A minibinder for a polymerase beta domain protein

A tyrosine on a protein surface asks for two kinds of partner: its ring favors nonpolar cover, while its hydroxyl needs water or a hydrogen bond. This site, on a polymerase beta domain protein from the Microgenomates group, presents tyrosines and a phenylalanine among charged side chains and polar loops. A binder has to cover the rings without stranding the polar groups around them.

Target sequence: MRAVDKEEIKKRITENKDKLREFGVTKIGVFGSYVRNEQKKDSDIDLLVNFEEGKKTYRNFYNLAAFAEEVLGAEVDLLTPQSVSPYILPHIEKDIDYVQITN

Starting binder, 89 residues: MSFEEFEKFYAESGANPKELKNILEKMADAVMREDEKRFKKLKAEFANMYKKKAPKLYDFMLKAVEEAADNAAIFSLFRKIMDKLKELQ

A model of the two together, with the target as the first chain:
Amino acid sequence: MRAVDKEEIKKRITENKDKLREFGVTKIGVFGSYVRNEQKKDSDIDLLVNFEEGKKTYRNFYNLAAFAEEVLGAEVDLLTPQSVSPYILPHIEKDIDYVQITN
Amino acid sequence: MSFEEFEKFYAESGANPKELKNILEKMADAVMREDEKRFKKLKAEFANMYKKKAPKLYDFMLKAVEEAADNAAIFSLFRKIMDKLKELQ
């Protein structure tokens, strides 16, 4: 069932912290249209993901994308800080809404 | 880059989907881990397998693998391609 807003996205992420931890995720942030409450029915969900050192692997990234789409009921666009230009990243981080996965 | 371009180049290629998926996974993992030495080796293996046999598929997939770690749209495309190859094997 599709998550319809930022608060539901954050709730479902929080409910699935143990699985996210298995993929090596340390925190995950909502940005883009969902964080601004400008999303449309068919908007992809934009997520910025931080991994533990040594855990940014193809298998973890692929499995995380598939799991997040299943949990959120929508297509996700996963970014890491490394995949975003240094000119754009500060703008994303200005509005981003993080959920901490590891303490 | 588009999924329709992949389909066209794949159809022309005669590539075995399991073989292609396996080498692409290894290459993508080397890129994600920033393992340049392993990526060079895998890139040479990939060229031996496809560069002469299926040059359009070769060029397309090499570019997709190299860019996927740094471009969310290309990663999404790459994931769709990998899912399709899994379906076909």

All structures here are computed, as is every judgment of whether a swap strengthens, weakens or preserves binding; nothing is measured.

In the starting model, the binder's second and fifth helices meet the target's Y58, F61 and Y62. Each candidate is made from the working design, meaning the best so far, and compared with it. Residues belong to the binder unless identified as the target's.

The first candidate is D29F/F78L. D29 hydrogen-bonds to the backbone of target Y58, and both D29 and F78 rest against that tyrosine. The predicted effect on binding is strongly unfavorable, and no reliable pose emerges. Phenylalanine cannot supply the side-chain hydrogen bond and leucine offers less surface, so either swap could be responsible.

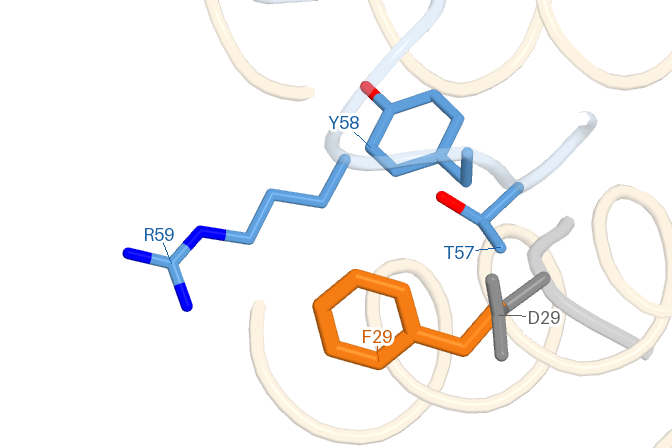
D29F near target T57, Y58 and R59, overlaid on the earlier pose, with the old side chain gray, the new one orange and target residues blue. The close-ups each come from a single predicted structure, whose polar contacts are dashed; only those that persist from model to model count as bonds in the text.

Next comes R33E/D70L. R33 lies against target T57, while D70, in a loop, grazes target S83. In the prediction, the pair seems to hurt binding badly. The model cannot place the binder with confidence, so it is unclear whether the charge reversal or the newly greasy loop is at fault.

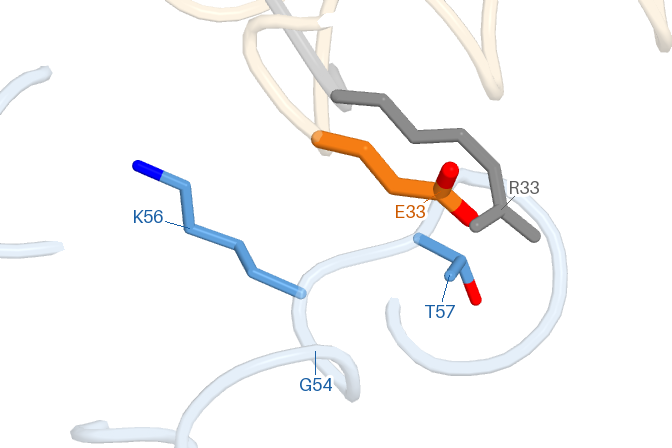
R33E beside target G54, K56 and T57.

In S76N/R79H, S76 has no steady target contact, whereas R79 stretches across target Y62 and A65 to form a salt bridge with target E69. Here the swaps lower predicted binding. The binder shifts: N76 hydrogen-bonds to the backbone of target S83, and H79 hydrogen-bonds to target Y58 while touching all three rings. Other contacts appear, but F78 leaves target Y58 and the salt bridge is gone. The gains may not repay the loss of arginine's reach and charge.

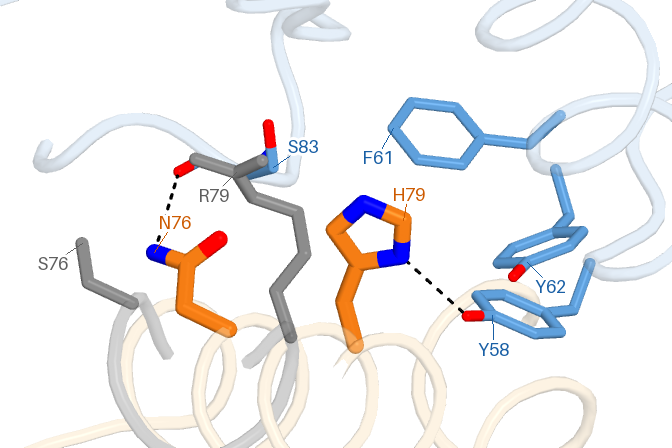
R79H and S76N with target Y58, F61, Y62 and S83, the old binder overlaid on the new pose.

A69E/M82K changes residues that only brush the target, A69 at its S83 and M82 at its Y58. Predicted binding is far worse than the working design's, with no trustworthy pose. Such light contacts explain little, though a lysine charge may be costly beside the target's rings.

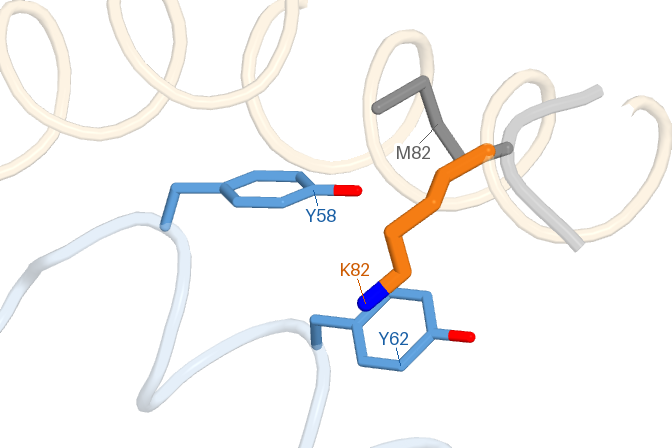
M82K near target Y58 and Y62, overlaid on the earlier pose.

R33H/A69L replaces the arginine against target T57 and the alanine near target S83. The modelled interaction suffers greatly, and the binder's placement becomes uncertain. Histidine is shorter and mostly neutral, and leucine adds bulk to the loop, but their effects cannot be separated.

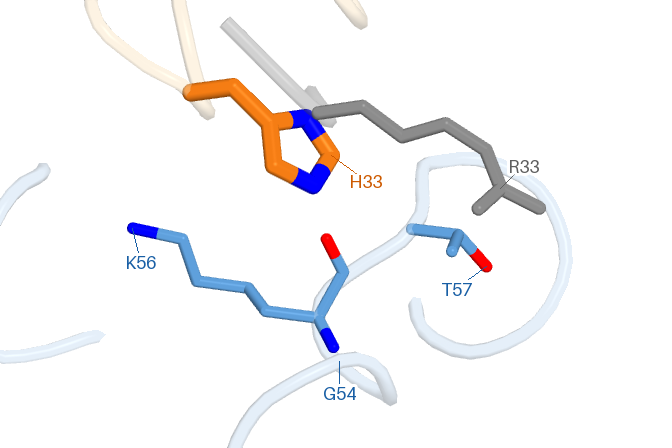
R33H beside target G54, K56 and T57.

In E25Q/N71T, E25 skims target Y58 and N71 makes no lasting contact. The pair is expected to make the binder far inferior to the working design. No dependable complex results, and the original contacts do not explain why.

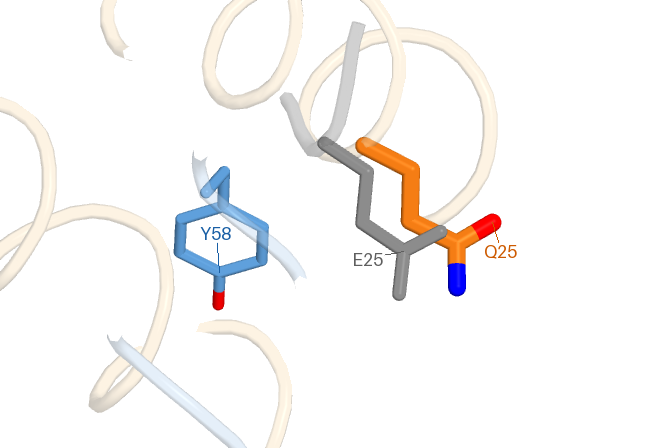
E25Q near target Y58, overlaid on the earlier pose.

R33T/A72F shortens the residue against target T57 and enlarges A72, which lightly touches target L78 and L79. The computed effect on binding is strongly unfavorable, leaving no credible pose. A phenyl ring may not fit where a methyl group sits, although the threonine could also contribute.

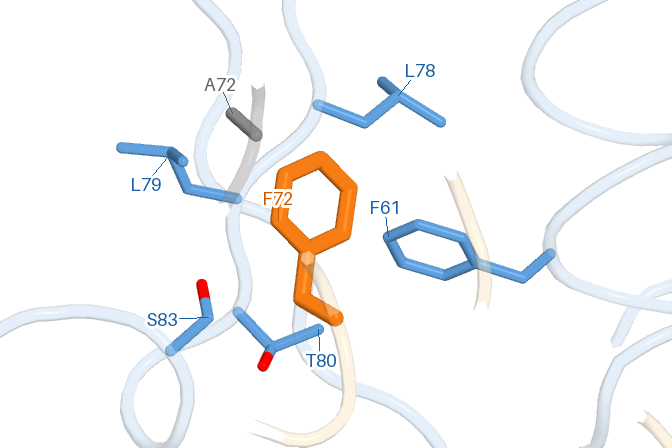
A72F near target F61, L78, L79, T80 and S83, overlaid on the earlier pose.

R33Y/R79V removes the arginine at target T57 and the one spanning target Y62, A65 and E69. Predicted binding seems to drop sharply, and the model settles on no clear arrangement. Valine, like histidine earlier, cannot reproduce R79's long, charged reach, which is a plausible part of the cost.

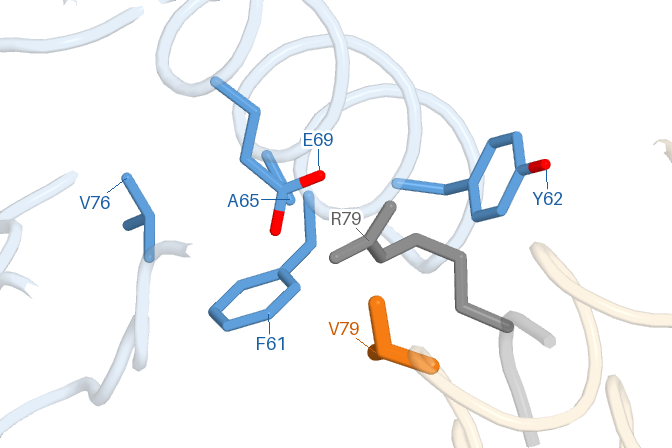
R79V with target F61, Y62, A65, E69 and V76.

M32A/F78Y alters M32, which nestles among target T57, Y58 and F61, and adds a hydroxyl to the ring against target Y58. Here computed binding falls steeply, without a reliable pose. Alanine probably leaves a gap where methionine lay, and the hydroxyl may lack a partner.

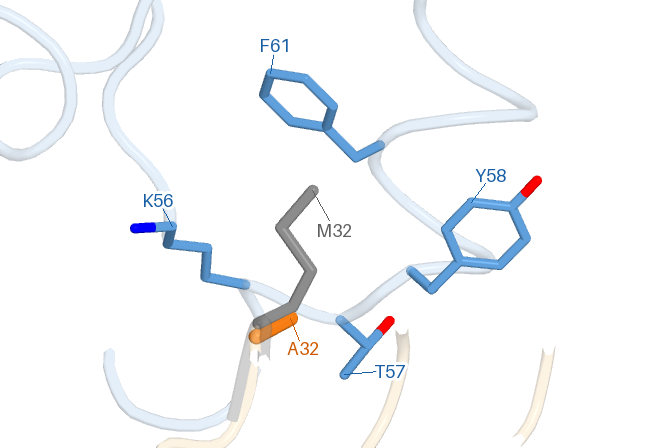
M32A near target K56, T57, Y58 and F61, overlaid on the earlier pose.

D29Y/F75I replaces the aspartate bonded to the backbone of target Y58 and the phenylalanine pressed against target Y58 and F61. Binding is predicted to be much worse than the working design's, and the docking is uncertain. Position 29 may again be too tight for a ring, while branched isoleucine may be a poor substitute for a flat aromatic face.

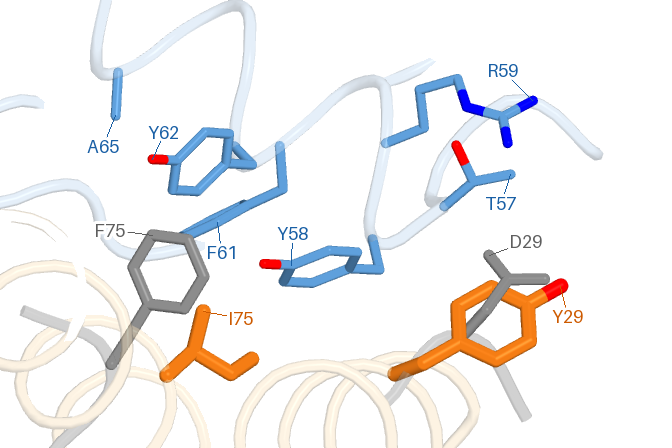
F75I and D29Y with target T57, Y58, R59, F61, Y62 and A65.

A69N/N71G changes the loop alanine that grazes target S83 and the asparagine near the start of the fifth helix, which has no steady contact. The predicted interaction benefits, and this becomes the working design. N69 brushes target K56 and S83, and G71 brushes target L79. These contacts are too faint to explain the gain; perhaps the swaps help the backbone turn into the helix, since asparagine and glycine both suit turns.

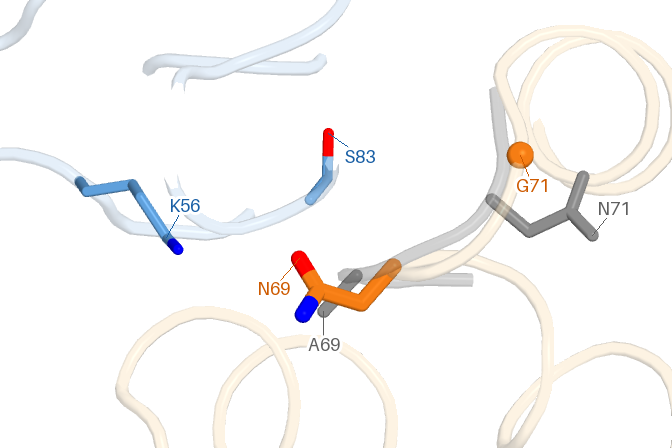
A69N and N71G with target K56 and S83.

On this new background comes A72L/F78M. A72 now sits against target D77 and L79, and F78 against target Y58. The model rates the variant far inferior to the working design in binding. L72 keeps the same neighbors, but M78 only skims target Y58, and E25 and F75 lose their packing against it. Poorer cover of that tyrosine is a likely cause.

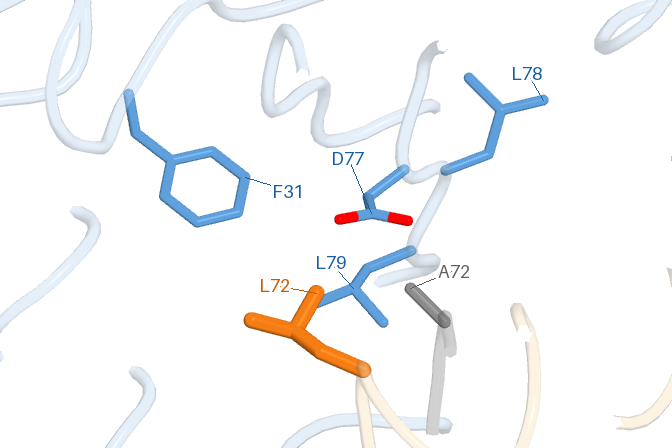
A72L with target F31, D77, L78 and L79.

F75Y/D83Y puts tyrosines in place of F75, against target Y58 and F61, and D83, which touches and hydrogen-bonds to target Y62. The predicted effect on binding is heavily unfavorable, with no convincing pose. A buried hydroxyl at 75 or excess bulk at 83 could account for it.

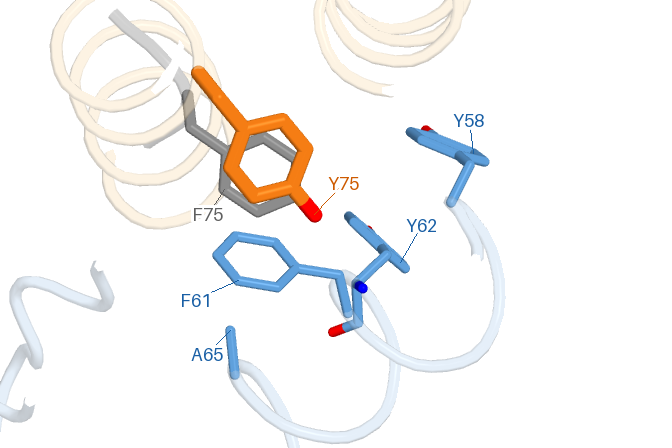
F75Y with target Y58, F61, Y62 and A65.

M32N/F78Y revisits the methionine among target T57, Y58 and F61 and the ring beside target Y58. By computation, it seems to weaken binding severely, and the binder finds no assured position. A short polar amide is probably poor cover for aromatic rings. However, F78Y also accompanied M32A and could explain both results.

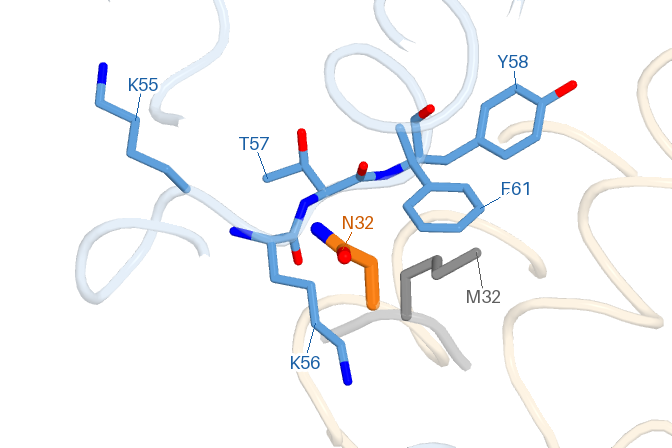
M32N near target K55, K56, T57, Y58 and F61, overlaid on the earlier pose.

D70S/D83N neutralizes two aspartates, one grazing target S83 and the other hydrogen-bonded to target Y62. Here predicted binding rises greatly, and both swaps join A69N/N71G in the working design. S70 and N83 keep the contacts of the residues they replace. Elsewhere, E25 moves from target Y58 into a salt bridge with target R59, and M32 reaches target K56, while R33 loosens from target T57 and E34 loses its salt bridge to target K56. Asparagine may hold the hydrogen bond without the cost of partly burying a charge, but neither swap is tested alone.

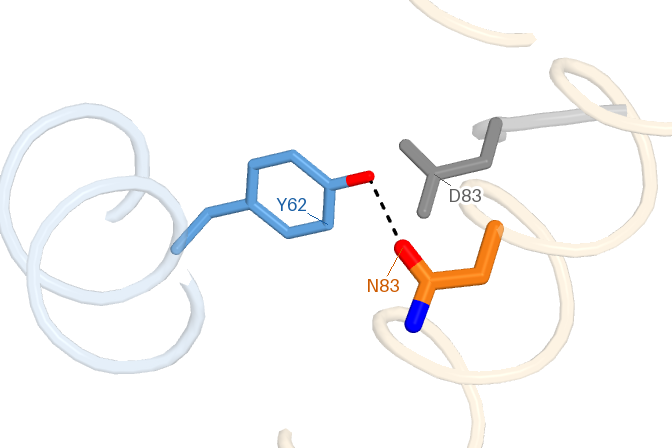
D83N beside target Y62.

In E19D/M32F, E19 has no steady target contact, and M32 lies along target K56, T57, Y58 and F61. Computed binding is far below that of the working design. D19 stays out of contact, while F32 keeps those neighbors, reaches target T80 and makes a backbone hydrogen bond to target K56. R33 returns to target T57, but E25 loses its packing on target R59, and A72 its packing and backbone hydrogen bond with target S83. The rigid ring may pry the binder away from these other holds.

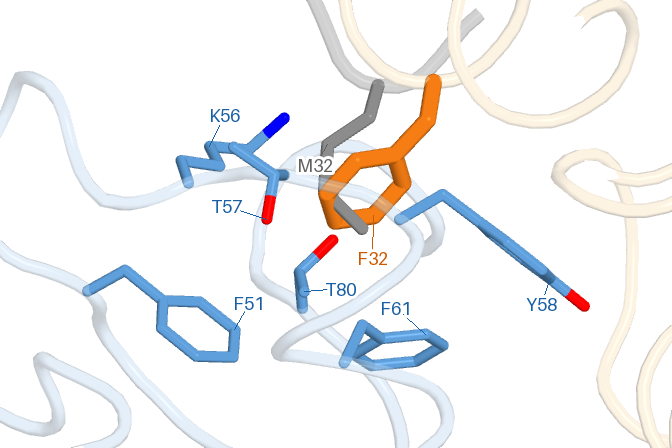
M32F with target F51, K56, T57, Y58, F61 and T80.

E25Q/N83Q alters the glutamate paired with target R59 and the asparagine bonded to target Y62. The predicted interaction suffers badly, and no pose is dependable. Glutamine cannot form the salt bridge at 25, and may overshoot the hydrogen bond at 83. E25Q also appeared in a losing candidate before that bridge formed, so the bridge may not be the whole explanation.

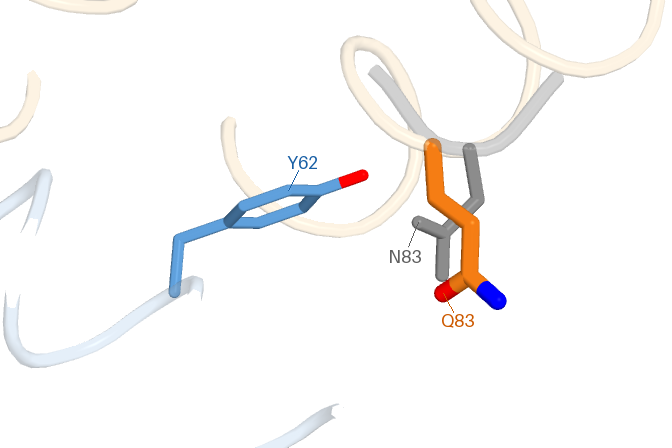
N83Q near target Y62, overlaid on the earlier pose.

R33L/F75V replaces R33, now just grazing target K56 and T57, and F75, which contacts target Y58, F61 and S83 and makes a backbone hydrogen bond to that tyrosine. The variant is predicted to bind far less well than the working design. L33 brushes only target K56. V75 still meets both rings but loses the hydrogen bond and the serine. Despite new contacts elsewhere, G71 loses its backbone bond to target S83, E25 its packing on target R59, and M82 its packing on target Y62. Valine may be too small to seat the helix in the same way.

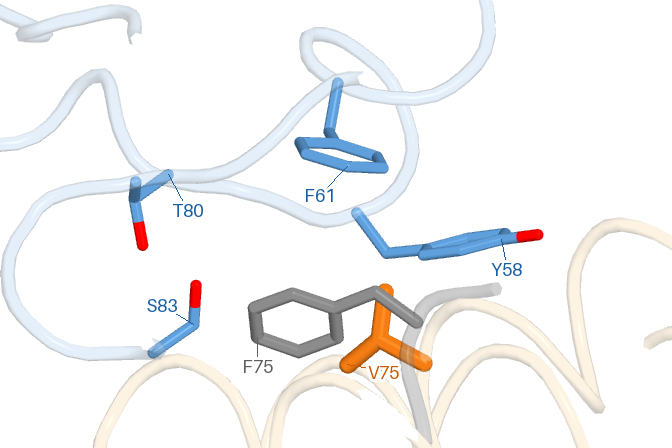
F75V with target Y58, F61, T80 and S83.

The best design overall carries A69N/D70S/N71G/D83N. It is predicted to bind far better than the start, with a confidently modelled interface.

Final binder: MSFEEFEKFYAESGANPKELKNILEKMADAVMREDEKRFKKLKAEFANMYKKKAPKLYDFMLKAVEEANSGAAIFSLFRKIMNKLKELQ

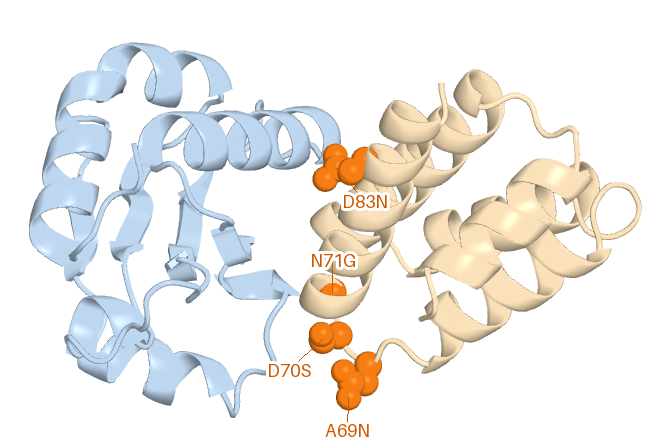
The final complex, with the target pale blue, the binder pale orange and side chains that differ from the start as orange spheres.

The predictions favor nonpolar cover for the target's rings: flexible methionine at 32 and phenylalanine at 75 against target Y58 and F61, with A28 beside target Y58 and M82 beside target Y62. Around these, they favor polar groups of the proper length and charge: D29 for the backbone of target Y58, E25 for target R59, R79 reaching to target E69, and neutral N83 for target Y62. Near target S83, they favor small residues, with G71 and A72 bonding backbone to backbone after the polar N69 and S70.

They argue against shrinking or stiffening 32, replacing F75 or F78, shortening R79, and adding bulk at 29, 72 or 83. Every replacement of R33 also fares poorly, although its final contact is faint. Because the swaps all come in pairs, each preference for a single position remains an inference.